How can a small protein cover a surface of oily side chains while also accommodating the charged and polar groups around them? That is the problem posed by this site on the addiction module toxin RelE from Alphaproteobacteria, where strands, helices and loops all contribute.

Target sequence: MKRVPITVRESPQFSAWADKLWAREERDAFVNFIARAPGVGDVIPGSGGFRKIRWGVGGKGKSGGARIIYFYMNDFTPLYLLLGYTKGDKDNLTQDELQTLRKIAAAAKAAVRNSMKR

Starting minibinder, 88 residues: DDPDDLAVKLLAIFYFLFAELLDELYEYRGSKRYKRAKDKFDNVIFEFLKKNPKAFKKMRKKVYSDDPDFPKKYKKDFKKIFKKVLKQ

This is the structural model for those sequences.
């Protein structure tokens, strides 16, 4: 992690969740961390490359144990923060949803490759 | 959370990811490469909605009511996909 921090973008859904659950300082700390270490989150099995990371925040209550879903392909395109949720929430992804994630990830990777060939 | 609500929310997130990524990668939306990438992505969403009619109905309702999960700048794109689903 010796590089310039990667650009981080937030989905509207992530922003709304973060606005309700994090103080500005906690949110900035996470963004700075993931921008400098984008590859540390675990790849979600069967998703084609989406990642999850658990983030503990110093405050008590709702933010202790936040889980963040994000998409990171390489250091030349932005890292996309997509969804946040807390302990006790469950992901109910069907096989169709996982297949859709794989196709979206493949399309995104193909778009990046095609943009670089010229 | 309702499984259909989760599916619809994920589709909104995926559309955001794709639209923002294409804006990052391509200067011209009229280019052949932009159109090909956009068509592939739109088809993924179309196929999912065709297979999942409850998700389609809920997503359509949210887009027409300007639900914050679906940014207004993509509303035309969503409507085109919905028309294609309805023709099937």
């Amino acid at each position: 992690m010796k590089r310039v921090p990667i650009t981080v973008r937030e989905s509207p859904q992530f922003s709304a969740w973060a606005d309700k659950l994090w103080a500005r300082e906690e949110r900035d700390a996470f963004v700075n961390f993931i921008a400098r270490a984008p590859g540390v989150g675990d790849v979600i099995p069967g998703s084609g490359g989406f990642r999850k990371i658990r983030w503990g925040v110093g405050g008590k209550g709702k933010s202790g144990g936040a889980r963040i879903i994000y998409f990171y392909m390489n250091d030349f395109t932005p890292l996309y923060l997509l969804l946040g949720y807390t302990k006790g929430d469950k992901d109910n992804l069907t096989q169709d949803e996982l297949q859709t994630l794989r196709k979206i990830a493949a399309a995104a990777k193909a778009a990046v490759r095609n943009s670089m060939k010229r | 959370d309702d499984p259909d609500d989760l599916a619809v929310k994920l589709l909104a997130i995926f559309y955001f990811l794709f639209a923002e990524l294409l804006d990052e990668l391509y200067e011209y939306r009229g280019s052949k490469r932009y159109k090909r990438a956009k068509d592939k992505f739109d088809n993924v969403i179309f196929e999912f909605l065709k297979k999942n009619p409850k998700a389609f109905k809920k997503m359509r309702k949210k887009v027409y009511s300007d639900d914050p999960d679906f940014p207004k700048k993509y509303k035309k794109d969503f409507k085109k996909i919905f028309k294609k689903v309805l023709k099937q």

Structures and outcomes here come from computed predictions, not from measurements. Each trial alters the baseline, the best design so far, and is compared with it. Substituted residues always belong to the binder, and the residues they touch belong to the target.

Q: Glu20 in the binder's first helix rests against target Tyr80, and Phe41 in its second helix against Ile104. What follows from Glu20 to Ile with Phe41 to Gly?

A: The pair comes out behind in the prediction, and the binder cannot be placed reliably. Losing the aromatic ring and putting glycine in a helix are plausible costs, but neither substitution is tested alone.

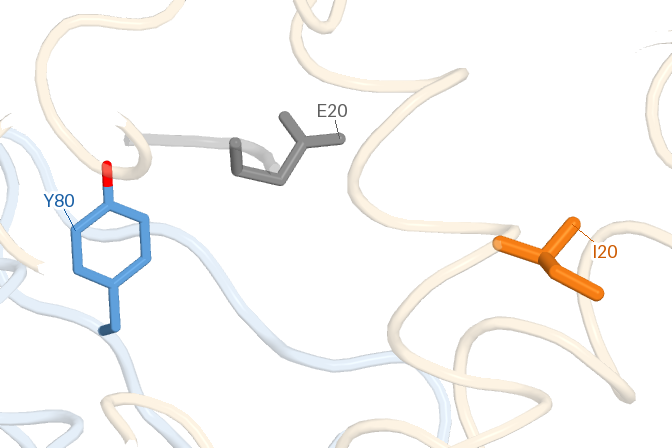
Glu20 to Ile near target Tyr80, with the variant overlaid on the earlier pose, the old side chain gray, the new one orange and the target blue. Only one of the repeated predictions is pictured each time, with dashes for its possible hydrogen bonds; a bond that most other predictions lack is treated as absent in the text.

Q: Asp69, in a binder loop, forms a backbone hydrogen bond with target Gln13. How does Asp69 to Met fare?

A: Predicted binding is essentially unchanged, so the baseline stays. Methionine lies against Gln13, perhaps trading one modest interaction for another.

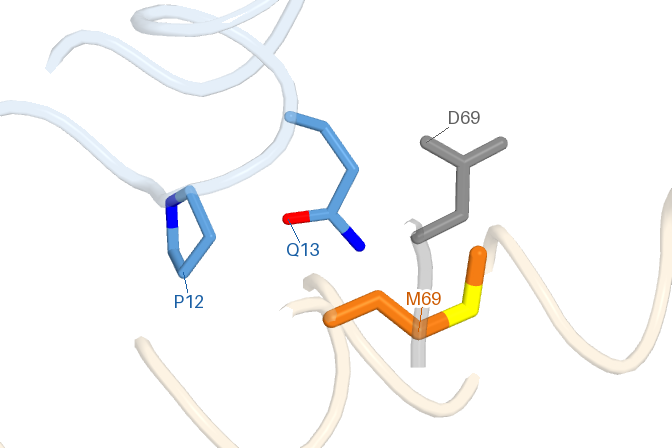
Asp69 to Met beside target Pro12 and Gln13.

Q: Ile13 in the first helix touches target Gln13, Leu82 and Leu83. What does Ile13 to Ala do?

A: It is predicted to boost binding greatly and enters the baseline. Alanine keeps only the Leu82 contact. Binder Phe14 and Phe16 lose some contacts, but Pro3, Leu6 and Leu10 now reach target Lys90, Leu93 and Ile69, respectively. The smaller side chain probably lets the helix settle better against the target's strands.

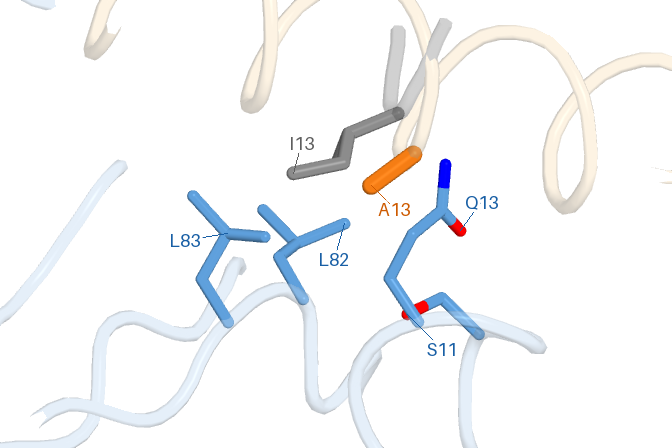
Ile13 to Ala among target Ser11, Gln13, Leu82 and Leu83.

Q: Val44 in the second helix meets target Lys103 and Ile104. What comes of Val44 to Ile?

A: The prediction is about level, and valine stays. Isoleucine touches the same partners, so its extra carbon seems to add little.

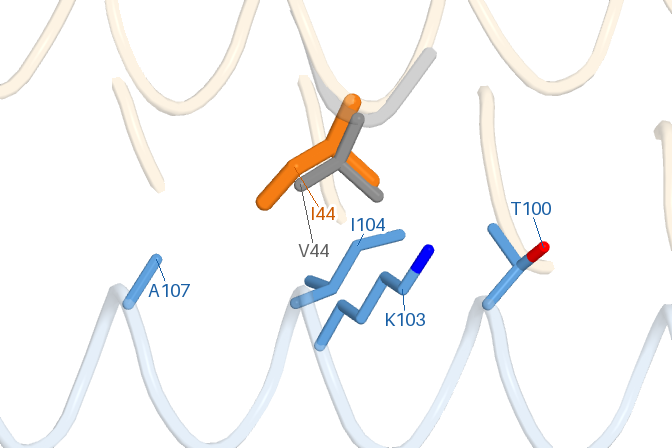
Val44 to Ile facing target Thr100, Lys103, Ile104 and Ala107.

Q: Leu10 in the first helix nestles against target Ile69, Leu82 and Leu83. How does Leu10 to Phe compare?

A: It comes out behind in the prediction. The ring keeps Leu83 and reaches Leu93 but gives up Ile69 and Leu82, and neighboring contacts shift. This hollow apparently suits leucine's shape better than a broad, rigid ring.

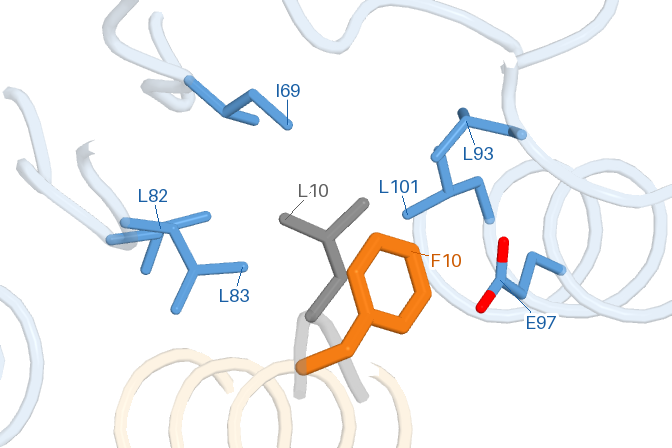
Leu10 to Phe amid target Ile69, Leu82, Leu83 and Leu93.

Q: Loop residue Asp69 now only grazes target Gln13 and Ala16. What about Asp69 to Glu?

A: It makes no appreciable predicted difference and is not kept. The longer side chain contacts both residues more fully, which suggests that packing here counts for little.

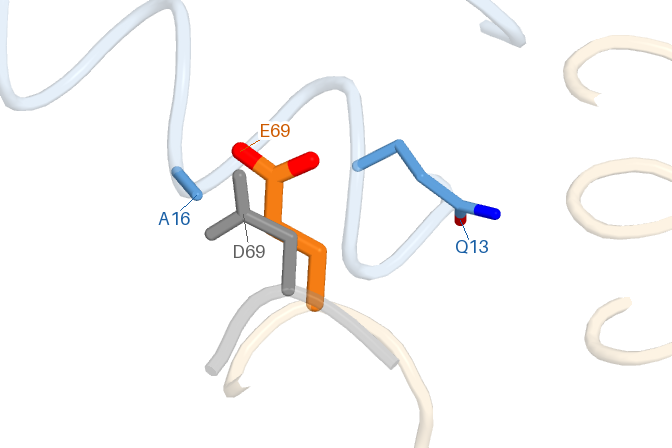
Asp69 to Glu near target Gln13 and Ala16.

Q: Leu21 in the first helix brushes target Met73, Tyr80 and Val112, while binder Val44 meets Lys103 and Ile104. What happens with Leu21 to Val plus Val44 to Ala?

A: Together they are predicted to diminish binding. Val21 sits against Tyr80, Ala44 retains only Lys103, and binder Leu25 loses target Ala111. Thinner hydrophobic coverage is a likely cause, though either substitution could be responsible.

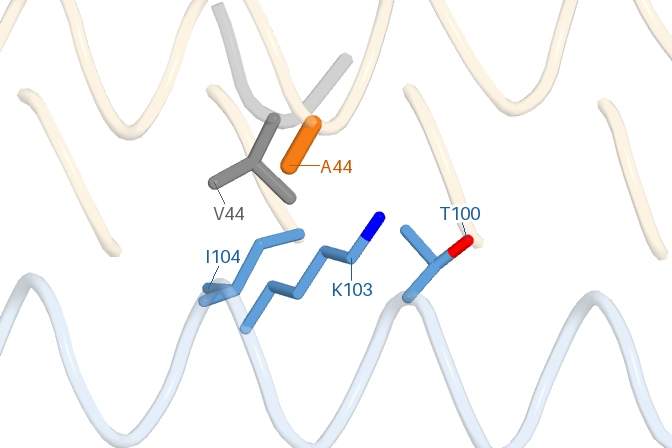
Val44 to Ala opposite target Thr100, Lys103 and Ile104.

Q: Asp1, at the binder's amino terminus, has no lasting target contact. What is the effect of Asp1 to Gly?

A: The designs roughly tie in the prediction, leaving the baseline as it is. Glycine makes a backbone hydrogen bond with target Asp89, possibly offset by losses elsewhere, such as binder Pro3 leaving Lys90.

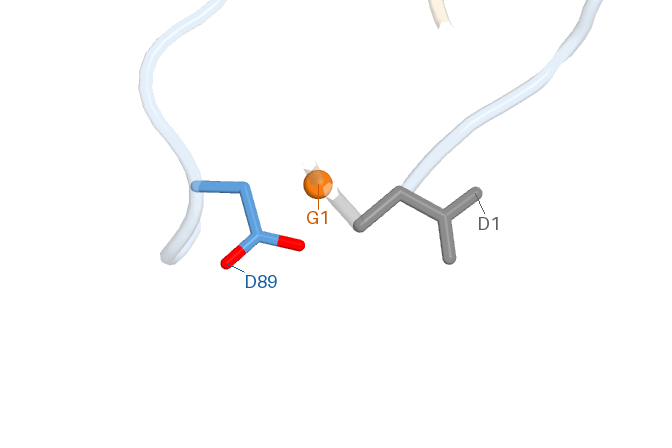
Asp1 to Gly beside target Asp89.

Q: In the binder's loops, Asp1 lacks a steady partner, Tyr26 touches target Ser115 and hydrogen bonds to the Ala111 backbone, and Asn52 skims Asp96. How do Asp1 to Ser, Tyr26 to Met and Asn52 to Met fare?

A: This variant comes out far behind in the prediction, with no dependable bound arrangement. Methionine lacks tyrosine's hydroxyl for hydrogen bonding, which may matter, but the three effects cannot be separated.

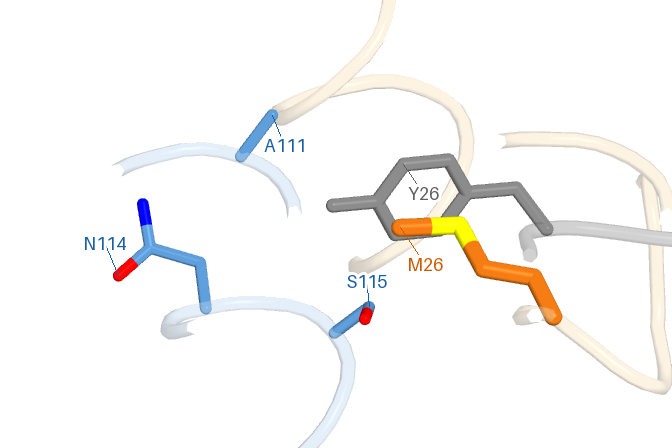
Tyr26 to Met near target Ala111, Asn114 and Ser115.

Q: In the first helix, Leu6 contacts target Asp91 and Leu93, and Leu25 covers Ala111, Val112 and Ser115. Arg33 in the second hydrogen bonds to the backbone of Asn114 and Lys117. What do Leu6 to Glu, Leu25 to Arg and Arg33 to Thr do?

A: They are predicted to diminish binding sharply. Glu6 touches only Lys90, Arg25 only Val112, and Thr33 nothing consistently. Charges replacing hydrophobic contacts and the loss of arginine's reach could both contribute.

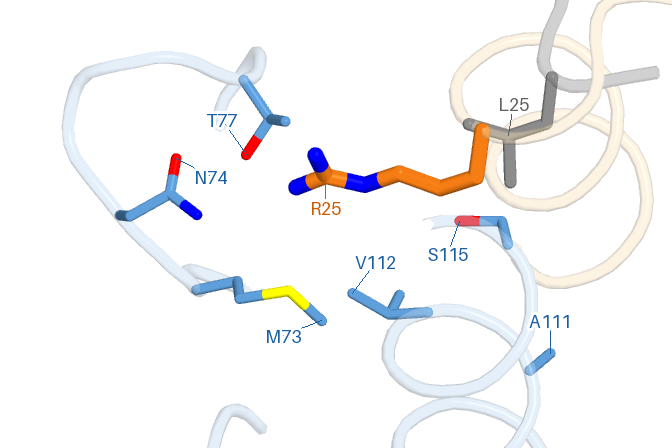
Leu25 to Arg with target Met73, Ala111, Val112 and Ser115.

Q: Binder Phe18 lies over target Ala108 and Ala111, and Ala37 in the second helix just reaches Ala111. What results from Phe18 to Tyr with Ala37 to Gly?

A: In the prediction, the pair comes out far behind. Tyr18 shifts to Ala107 and Ala108, and Gly37 has no stable contact. These small shifts hardly explain so large a drop; a hydroxyl in nonpolar surroundings or a helix loosened by glycine might.

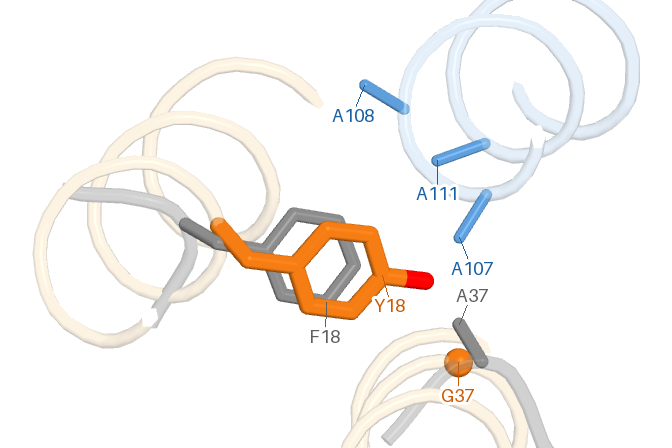
Phe18 to Tyr and Ala37 to Gly against target Ala107, Ala108 and Ala111.

Q: Glu24 in the first helix forms a salt bridge with target Arg9. How does Glu24 to Asp compare?

A: Predicted binding holds about steady, and glutamate is retained. The shorter acid still pairs with Arg9, so either length seems adequate.

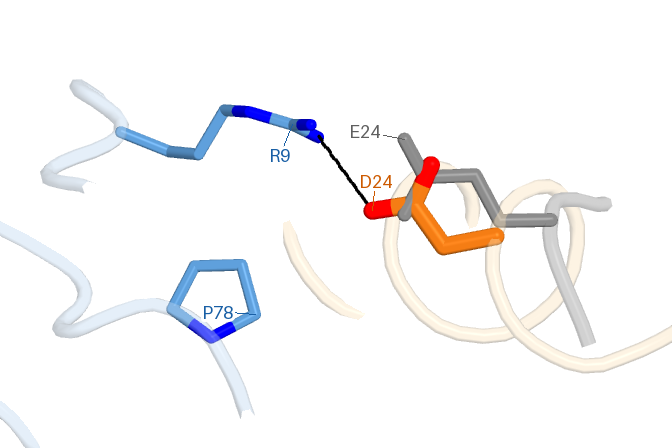
Glu24 to Asp near target Arg9 and Pro78.

Q: Binder Leu21 lightly touches target Met73, Tyr80 and Val112, and Phe48 in the second helix leans on Glu97 and Thr100. What about Leu21 to Phe with Phe48 to Leu?

A: The combination is predicted to diminish binding. Phe21 meets Thr77, Pro78 and Val112, while Leu48 meets Thr100, Lys103 and Ile104. Binder Leu11, Phe16 and Leu25 lose contacts, suggesting that the new shapes disturb the wider fit.

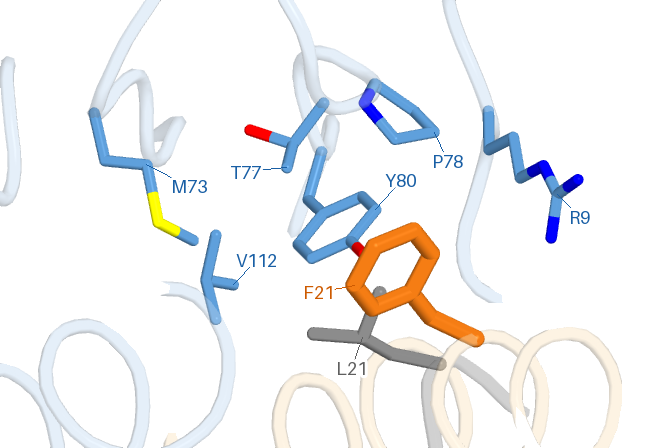
Leu21 to Phe among target Met73, Thr77, Pro78, Tyr80 and Val112.

Q: Binder Glu20, Ala37 and Asn52 make glancing contact with target Arg9, Ala111 and Asp96, respectively. What follows from Glu20 to Ser, Ala37 to Glu and Asn52 to Gly?

A: They come out far behind in the prediction, and no trustworthy placement emerges to explain why. One possibility is that glutamate is too large and charged for the space beside Ala111.

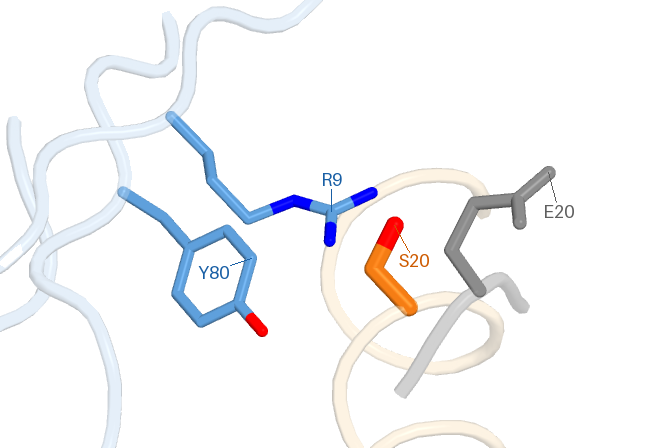
Glu20 to Ser near target Arg9 and Tyr80.

Q: Leu17 in the first helix contacts target Glu10, Ser11 and Tyr80, while binder Asp1 has no regular partner. What do Asp1 to Met and Leu17 to His bring?

A: They come out ahead in the prediction, and both join the baseline. His17 keeps leucine's partners, adds Arg9 and hydrogen bonds to the backbone of Ser11 and Leu81. Met1 rests on target Tyr85. Histidine plausibly helps by satisfying backbone groups that leucine cannot, though methionine may share the credit.

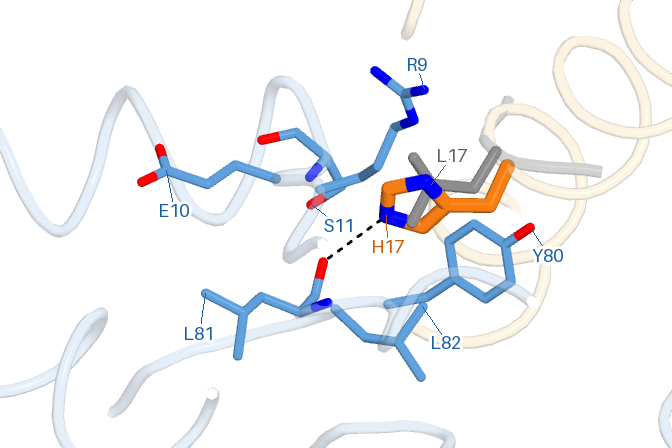
Leu17 to His with target Arg9, Glu10, Ser11, Tyr80 and Leu81.

Q: Ala7 in the first helix touches target Glu97, binder Val44 meets Lys103 and Ile104, and loop residue Asp66 has no persistent contact. How do Ala7 to Ile, Val44 to Ile and Asp66 to Glu fare?

A: They are predicted to boost binding, and all are carried forward. Ile7 keeps Glu97 and reaches target Leu101, Ile44 has valine's partners, and Glu66 remains unengaged. Since Val44 to Ile was neutral on an earlier baseline, Ile7's added hydrophobic contact is the likeliest explanation, although it is not isolated.

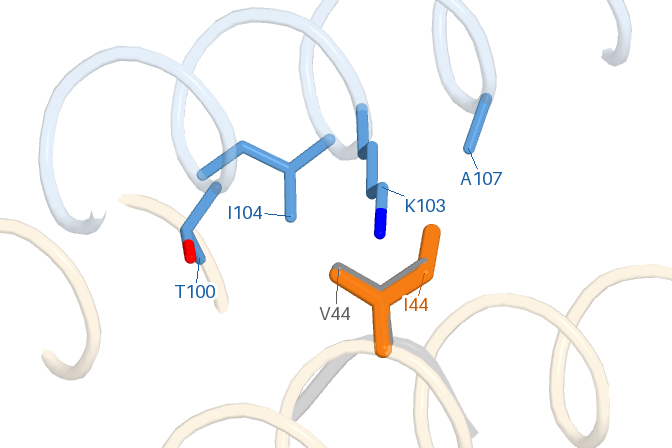
Val44 to Ile alongside target Thr100, Lys103, Ile104 and Ala107.

The best design combines Asp1 to Met, Ala7 to Ile, Ile13 to Ala, Leu17 to His, Val44 to Ile and Asp66 to Glu. It comes out far ahead of the start in the prediction, with a confidently modelled interface.

Final sequence: MDPDDLIVKLLAAFYFHFAELLDELYEYRGSKRYKRAKDKFDNIIFEFLKKNPKAFKKMRKKVYSEDPDFPKKYKKDFKKIFKKVLKQ

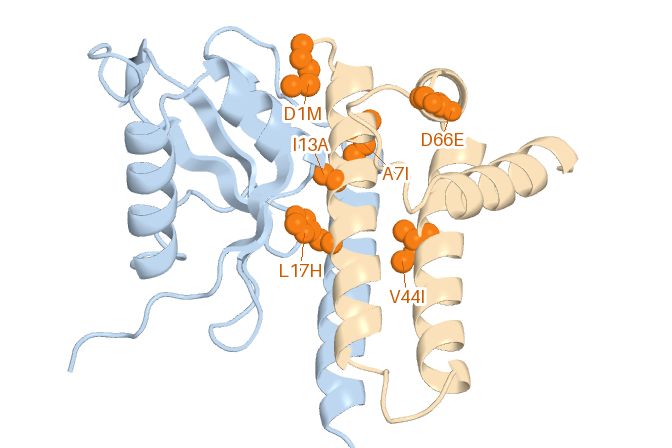
The final complex, with the target pale blue, the binder pale orange and side chains that differ from the start as orange spheres.

The predictions favor a first helix with carefully sized hydrophobic side chains. The clearest evidence is for a small residue at binder position 13, against target Leu82, and leucine over phenylalanine at 10. Combined substitutions support isoleucine at 7, reaching target Leu101, and histidine at 17, bonding to the target backbone.

In the model, binder Phe14, Phe18, Leu25, Phe41, Phe48 and valine or isoleucine at 44 cover the target helix from Glu97 to Ser115, while binder Leu6 meets Leu93. An acid at 24 pairs with target Arg9, and binder Tyr26 and Arg33 hydrogen bond to the target backbone.

Extra bulk at binder positions 10 and 13 is disfavored. Less certainly, because they appear only in combinations, so are charges at 6, 25 and 37, glycine in the second helix, tyrosine at 18, and loss of the hydrogen bonds from 26 and 33.